# Shaping a nanobody against an isomerase metal-binding domain

The starting design was a nanobody (VHH) of 117 residues. Its target was a Streptosporangiales protein containing a mycothiol-dependent maleylpyruvate isomerase metal-binding domain, and the target sequence may cover only one domain. All structures and binding effects described here were predicted by computation, and none is an experimental result.

Target sequence: MTIDIREAYRRTLDDFGALVHRIRPEQWENKTPCVDWDVRALVNHVVGENRWAPELLAGRNVADLGDALDGDLLGDDPLKAFDTSAVAAAQAAGDERSLTCVVHLSFGDVRGEEYITELFADALIHTWDLARAIGADERLDPELVEACAAWFARAEEGYRQAGVIGEQQPVASGTDSQTRLLASWGRRS

Starting nanobody: QVQLVESGGGLVQAGGSLRLSCAASGIDVSLYKMAWYRQDPGKQRALVARIGIGGSITYDDSVKGRFTISRDNAKNTVHLQMNSLKPEDTAVYYCNAHGHLSFGYYWGQGTQVTVSS

Predicted complex (target, then binder):
């Protein structure tokens, strides 16, 4: 039976949050697999997506918020900023009405279910990015990996044709589900 | 299909000016954070200027007062006016669009700017 996408998203935010709480003070400037982001910038990105989720699921347009969620969202208490935003995002996504609402994204309108699935996938891949950056265990929850891979197998061609995701990485001799998923998202693990 | 196509690069004497253009297709530039980055020889790509969805602008300190980013929503283009050019501004300049998530993060092919002393 396929995992509930709202549960997958919440669990992924919990896993990312566990890593955030383990970041040592000296590690916030560590490089990540995201070439443009250190650890602080990566966490700020995820907090930004968490802050956007309740607004977009409520039907607001990107233009309605404009620059409101730009810049430093972490402030002087990054852990609280993450925890607060993650609770709000998971709560908004957990509303059953969120699955069928229309979400207005920069690249078009989607149903809320699709948006929540994209949020889940983004957070899952970034959980690996953060784990790599802070030297933590890089193994993702295998059930979440399988759920993401199953969805992405159906969606991948469309996203690549639209130019939404990066180029695929070659699959190394390891063929496990996580290595294949990360390579599909442009990561070398 | 999203494309960002840069133009306006070239060779210019120090103290001169260039105007870079980025023509976008497949996205609406008014709904993206639009930016110019540059890659100096042997270095990582670095932010030069960014214009937010609501119009807020950020410049790298090294170009502040000399460069101006602008966006023309009607023509779906972004520009970088580069004045008082220095040899240190020599780089490949890239247009970038950043939407939401890891999706909607697009790069152009780059345009070479060479400033001779």
């Amino acid at each position: 039976m396929t995992i509930d996408i709202r549960e997958a998203y919440r669990r992924t935010l919990d896993d990312f949050g566990a890593l955030v709480h383990r970041i040592r003070p000296e590690q916030w400037e560590n490089k990540t697999p995201c070439v443009d982001w250190d650890v602080r910038a990566l966490v700020n990105h995820v907090v930004g997506e968490n802050r956007w989720a309740p607004e977009l699921l409520a039907g607001r347009n990107v233009a309605d918020l404009g620059d409101a969620l730009d810049g430093d969202l972490l402030g002087d208490d990054p852990l609280k900023a993450f925890d607060t935003s993650a609770v709000a995002a998971a709560q908004a996504a957990g509303d059953e009405r969120s699955l069928t609402c229309v979400v207005h994204l920069s690249f078009g309108d989607v149903r809320g279910e699709e948006y929540i699935t994209e949020l889940f996938a983004d957070a899952l891949i970034h959980t690996w990015d953060l784990a790599r950056a802070i030297g933590a265990d890089e193994r993702l929850d295998p059930e979440l990996v399988e759920a993401c891979a199953a969805w992405f197998a159906r969606a991948e061609e469309g996203y690549r044709q639209a130019g939404v995701i990066g180029e695929q990485q070659p699959v190394a001799s390891g063929t496990d589900s996580q290595t294949r998923l990360l390579a599909s998202w442009g990561r070398r693990s | 299909q999203v494309q960002l196509v840069e133009s306006g690069g070239g060779l210019v004497q120090a103290g001169g000016s260039l105007r870079l253009s980025c023509a976008a297709s497949g996205i609406d530039v008014s709904l993206y954070k639009m930016a110019w980055y540059r890659q100096d020889p042997g270095k990582q790509r670095a932010l030069v200027a960014r214009i937010g969805i609501g119009g807020s602008i950020t410049y790298d300190d090294s170009v502040k007062g000399r460069f101006t980013i602008s966006r023309d929503n009607a023509k779906n283009t972004v520009h970088l006016q580069m004045n008082s050019l220095k040899p240190e501004d020599t780089a490949v300049y890239y247009c970038n669009a950043h939407g939401h998530l890891s999706f909607g993060y697009y790069w152009g092919q780059g345009t070479q700017v060479t400033v001779s002393s």

Residues are numbered sequentially along each chain, with no antibody numbering scheme. In CDR1, binder L31 and Y32 rested against S106 in a target loop, while CDR2 hydrogen-bonded to D67 in another. CDR3 reached the target's helices: H100 lay against target W52 and V62, L101 and S102 met the acidic E49, E118 and D122, and F103 sat among target F107, E118, V164 and W185.

Each candidate was made from, and compared with, the best design so far, called the template.

## 1. Position 31

Changing L to I at position 31, in CDR1, was disfavored by the calculation. The leucine had leaned on target S106 and hydrogen-bonded to it through the backbone. Isoleucine branches closer to the main chain, which might disturb that arrangement, but the candidate's placement was too uncertain to tell. Leucine was kept.

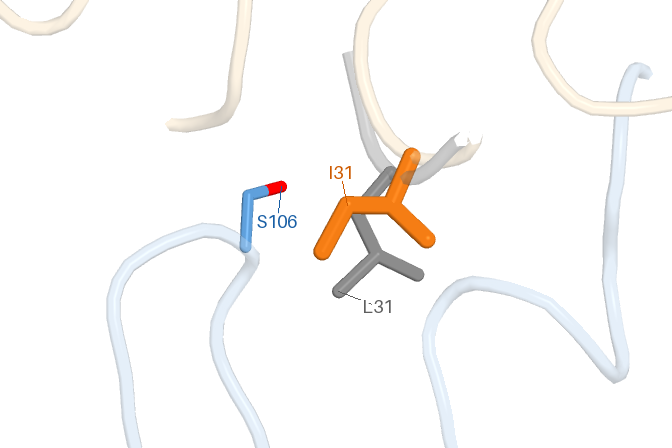
L to I at position 31 beside target S106, with the old side chain gray, the new one orange and target residues blue. Dashes in these pictures mark polar contacts in a single prediction; the text follows the consensus of the predictions, so the two can differ.

## 2. Position 101

L to R at position 101, in CDR3, was predicted to destabilize the complex. The leucine had touched target E49, E118 and L119, with a backbone hydrogen bond to E49. Arginine instead lay against target F107 and formed a salt bridge with E118, while binder S102 lost its backbone bond to target D122 and its bond to H126. The new charge pair apparently did not repay the rearrangement, and the template stood.

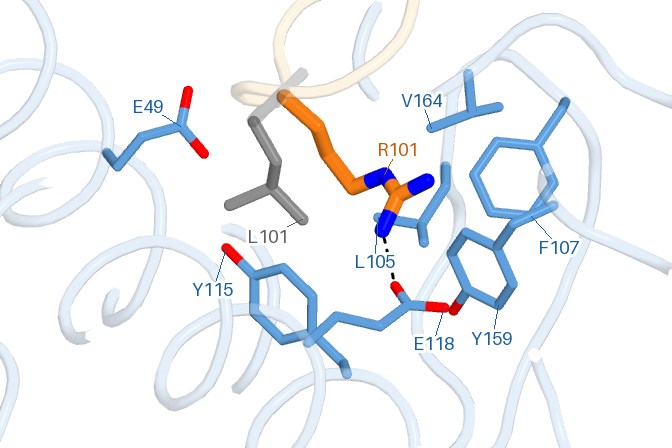
L to R at position 101, with target E49, F107 and E118 among the residues shown.

## 3. Position 101

With L to H at position 101, the calculation showed no clear preference. Histidine traded the leucine's contacts for target L105 and F107, and binder S102 lost the same bonds as in the previous candidate. Here, however, binder H100 gained hydrogen bonds to target W52 and S106, which may have offset the losses. The change was not adopted.

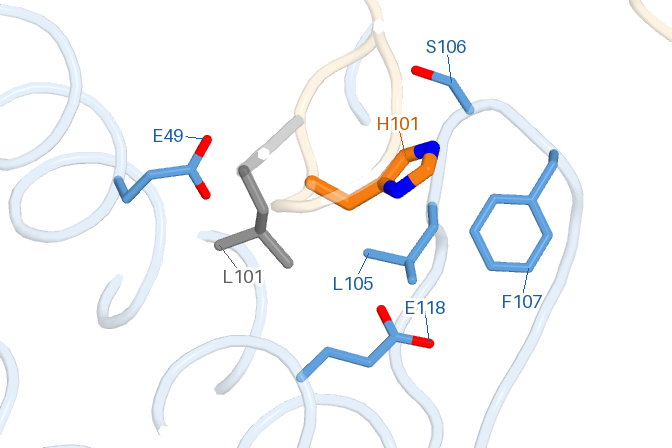
L to H at position 101 near target E49, L105, S106 and F107, with the old binder laid onto the new pose.

## 4. Positions 57 and 58

I to T at position 57 and T to E at position 58, both in CDR2, were together computed to be about neutral. Neither position made lasting contact with the target before or after, so the added polarity presumably had no partner there. The template stayed as it was.

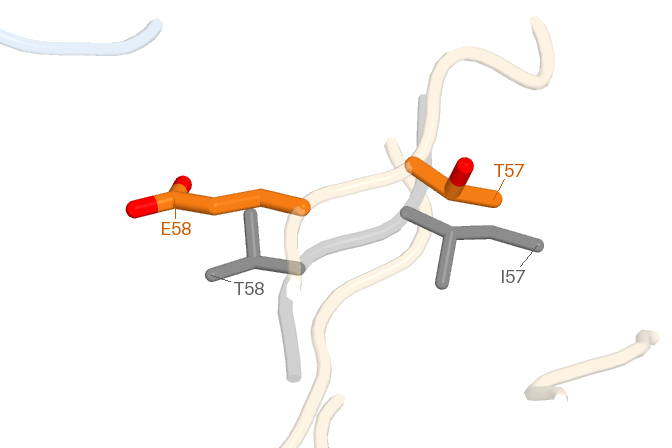
I to T at position 57 and T to E at position 58, with no target residue near enough to draw.

## 5. Positions 31, 52 and 105

This candidate combined L to I at position 31 (CDR1), G to S at position 52 (CDR2) and Y to D at position 105 (CDR3). It was strongly disfavored by the calculation and was dropped.

In the template, L31 met target S106, G52 grazed target D67 and D70, and Y105 hydrogen-bonded to target D36. An aspartate at position 105 could repel that acid, and the isoleucine had already been disfavored alone. With no reliable model of the complex, the blame could not be apportioned.

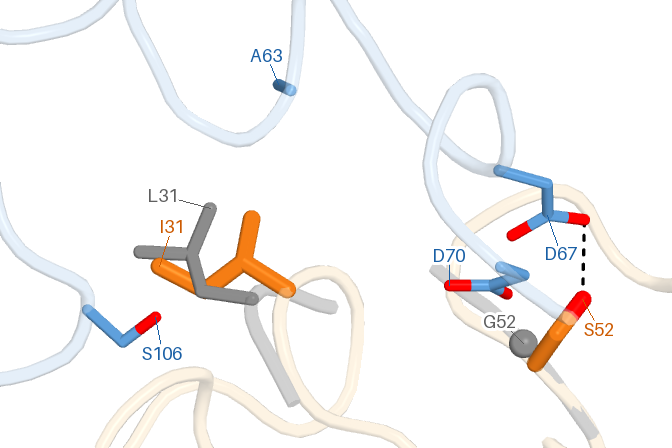
L to I at position 31 and G to S at position 52, with target A63, D67, D70 and S106.

## 6. Position 100

Replacing H with Y at position 100, in CDR3, was computed to be unfavorable. Both rings lay against target W52 and V62, and binder K33 even gained a salt bridge to target D70, so the contacts did not explain the result. The larger ring may have fitted less comfortably. Histidine remained.

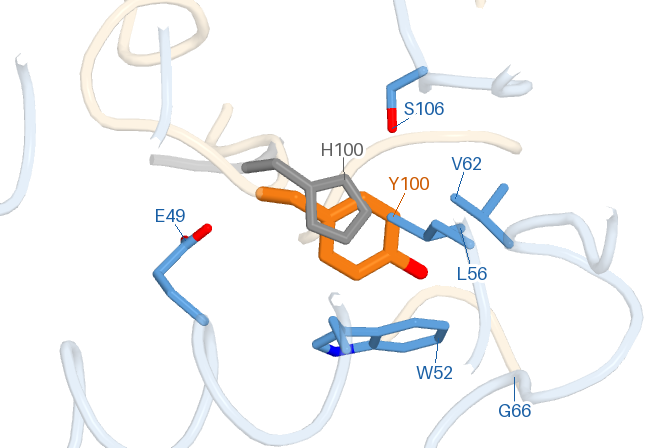
H to Y at position 100, with nearby target residues including W52, L56 and V62.

## 7. Positions 29, 101 and 102

V to F at position 29 (CDR1), with L to G at position 101 and S to R at position 102 (CDR3), was predicted to stabilize the complex. This candidate became the template.

Position 29 had no persistent target contact in either form. Glycine gave up the leucine's contacts and only brushed target L105, F107 and E118. Where the serine had bonded to target D122 and H126, arginine stretched along F107, E118 and Y159, with a salt bridge to E114 and a backbone hydrogen bond to E118. Binder H100 also gained backbone bonds to target S106, and binder K33 paired with target D70.

Arginine's long stem and charged tip suit a surface that mixes aromatics with acids, and glycine may have made room for it. No change was tested alone, however, so the credit belonged to the set.

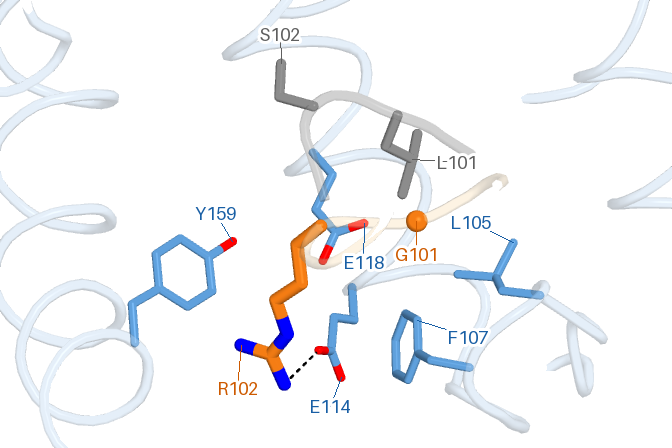
S to R at position 102 and L to G at position 101 near target F107, E114, E118 and Y159, with the old binder laid onto the new pose.

## 8. Positions 54 and 103

The calculation favored G to K at position 54 (CDR2) combined with F to L at position 103 (CDR3), and both were carried forward. Lysine kept the glycine's backbone bond to target D67 and added contact with G66 and D67, bringing positive charge near an acidic loop. The phenylalanine had touched target F107, Y159 and V164, whereas leucine settled against Y159 and W185. A smaller, more flexible hydrophobic group may have nested better between those rings, but either change could have supplied the gain.

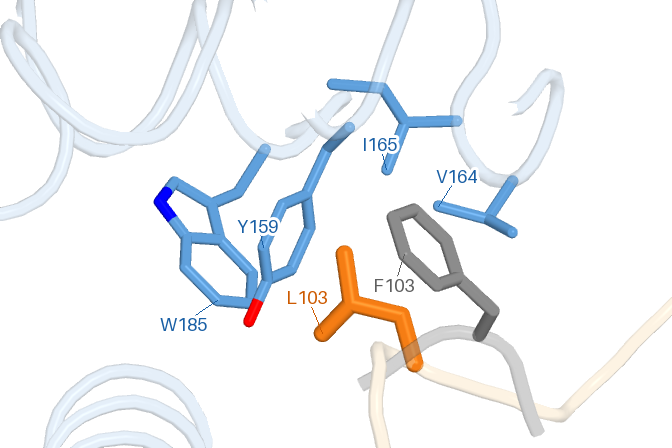
F to L at position 103 among target Y159, V164, I165 and W185, with the old binder laid onto the new pose.

## 9. Position 31

L to I at position 31, now tested on the updated template, was predicted to destabilize the complex. Leucine had touched target A63 and S106, with a backbone bond to S106, while isoleucine kept only the contact with S106. Binder H100 also lost a hydrogen bond to target W52, and framework Y37 and Q44 lost contact with target D36 and K31, respectively. Side-chain shape thus seemed to matter here beyond hydrophobicity, and leucine stayed.

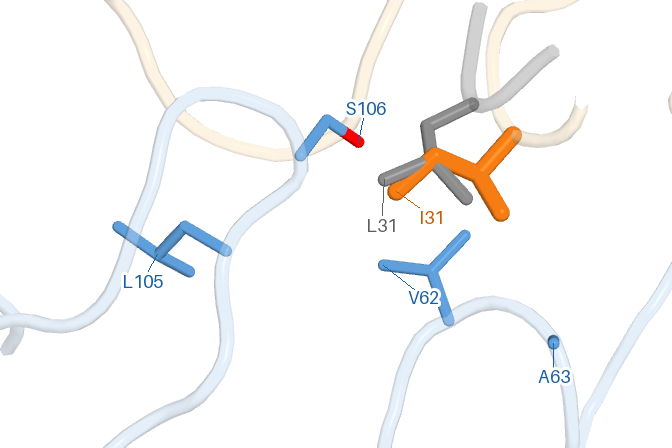
L to I at position 31, with target V62, A63, L105 and S106.

## 10. Position 55

G to K at position 55, in CDR2, left the predicted stability essentially unchanged. Both residues hydrogen-bonded to target D67 through the backbone, and lysine formed no salt bridge. Merely placing a positive charge near an acid seemed insufficient, and glycine was retained.

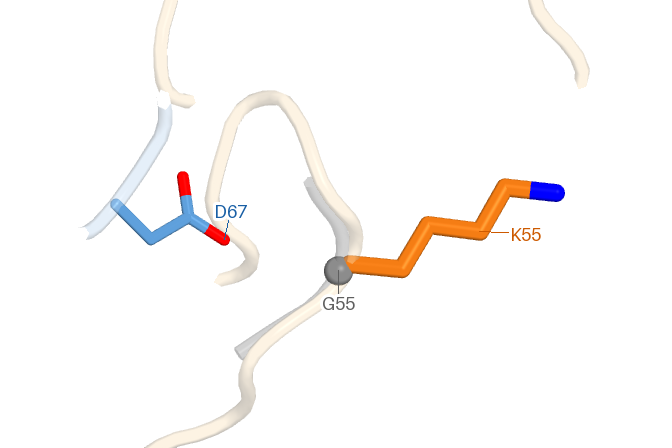
G to K at position 55 beside target D67.

## 11. Positions 52 and 101

G to K at position 52 (CDR2) together with G to V at position 101 (CDR3) was computed to be highly unfavorable. G52 had skimmed target D67 and D70, and G101 had lightly touched target L105, F107 and E118. Larger residues might have crowded these spots or restricted the backbone, but the candidate could not be placed reliably and neither change was isolated. Both glycines stayed.

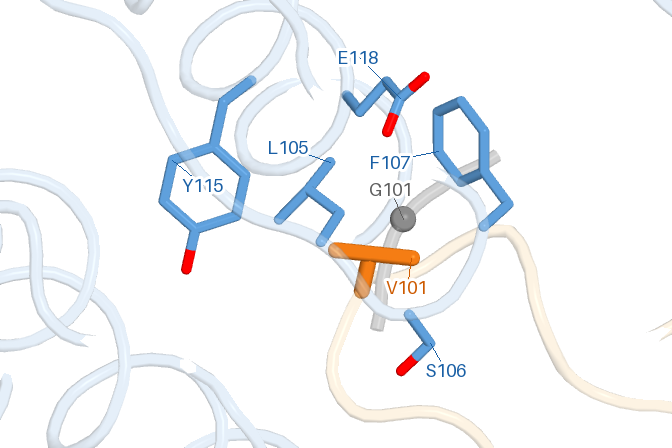
G to V at position 101 near target L105, F107 and E118, with the candidate laid onto the earlier design's pose.

## 12. Position 100

H to Q at position 100 was favored by the calculation and entered the template. Glutamine preserved the histidine's contacts with target W52, L56 and V62 and its backbone bonds to S106, though not its hydrogen bond to W52. No added contact accounted for the gain. Since tyrosine had been disfavored on an earlier template, one reading was that this site suited a slender, flexible side chain better than a ring.

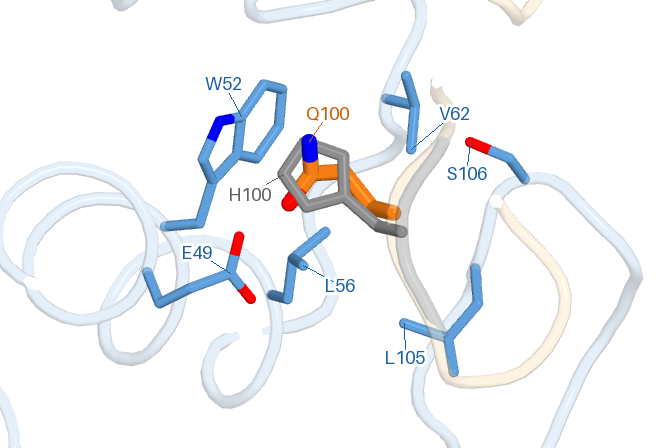
H to Q at position 100, with target W52, L56, V62 and S106 among the residues shown.

## 13. Position 33

K to R at position 33, in CDR1, was computed to make little difference. Either residue formed a salt bridge with target D70, suggesting that both cations could serve. Binder Q100 gained a hydrogen bond to target E49 but lost contact with L56, and binder I53 lost contact with target V62. Lysine was kept.

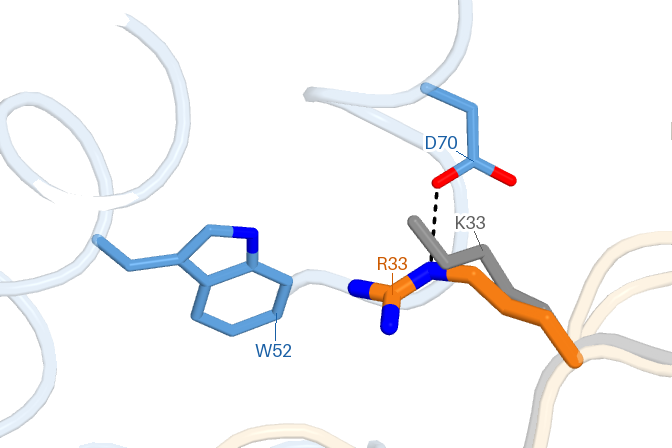
K to R at position 33, with target W52 and D70.

## 14. Position 32

Changing Y to V at position 32, in CDR1, was predicted to stabilize the complex, and this candidate became the template. Tyrosine had rested on target S106, whereas valine met F107. Binder I27 and Y106 also came into contact with that ring, and binder R102 reached target L105. The smaller residue plausibly let a hydrophobic cluster close around target F107, outweighing the contacts that binder Q100 and R102 gave up with target L56 and E118.

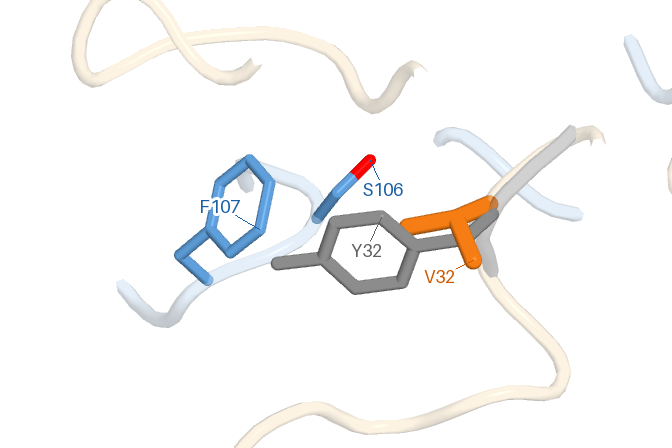
Y to V at position 32 beside target S106 and F107.

## 15. Position 103

L to P at position 103, in CDR3, was predicted to destabilize the complex severely. In this template, leucine reached target E118, D122, Y159, V164 and W185, while proline touched only A162 and V164. Framework Q44 also lost its hold on target K31, T32 and C34. Proline was probably too short for the pocket, and its rigid ring may have distorted the loop. It was not adopted.

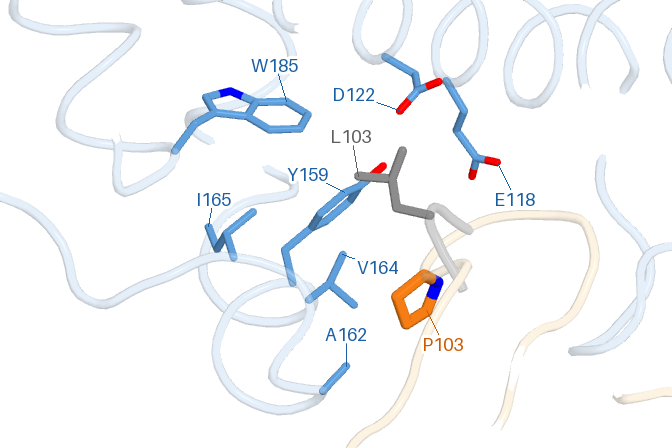
L to P at position 103, with surrounding target residues including Y159, A162, V164 and W185.

## The resulting design

The best design was candidate 14, which the calculation strongly favored over the start and modelled with a confident interface. It carried the new residues F29, V32, K54, Q100, G101, R102 and L103.

Final nanobody: QVQLVESGGGLVQAGGSLRLSCAASGIDFSLVKMAWYRQDPGKQRALVARIGIKGSITYDDSVKGRFTISRDNAKNTVHLQMNSLKPEDTAVYYCNAHGQGRLGYYWGQGTQVTVSS

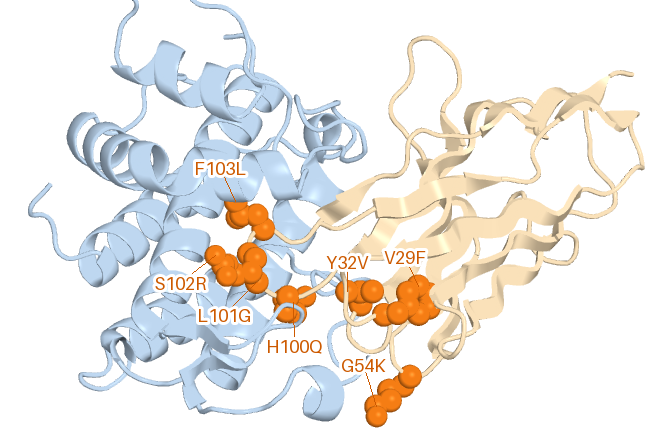
The whole final complex, with the target pale blue, the binder pale orange and the side chains that differ from the start as orange spheres.

## What the target wanted from a binder

In CDR3, the predictions favored a slender polar residue at position 100, against target W52 and V62, with its backbone bonded to target S106. They favored glycine at 101 and arginine at 102 as part of one set, the arginine pairing with target E114 and E118. Position 103 was best served by a medium hydrophobic side chain reaching target Y159, V164 and W185.

In CDR1, the preferred pattern was leucine at 31 against target S106, a small hydrophobic residue at 32 against target F107, and either lysine or arginine at 33 facing target D70. CDR2 positions 53 to 56 held target D67 largely through the backbone. Binder Y105 and framework Y37, Q44, R45 and W107 covered the target loop around V35 and D36, although the framework was never varied.

The predictions argued against isoleucine at 31, tyrosine at 100, arginine at 101 and proline at 103. Replacing G52, putting valine at 101 and putting aspartate at 105 were also suspect, but were tested only in combinations. The calculation had little to offer for the changes at 57 and 58, away from the target, or for an unpaired positive charge at 55.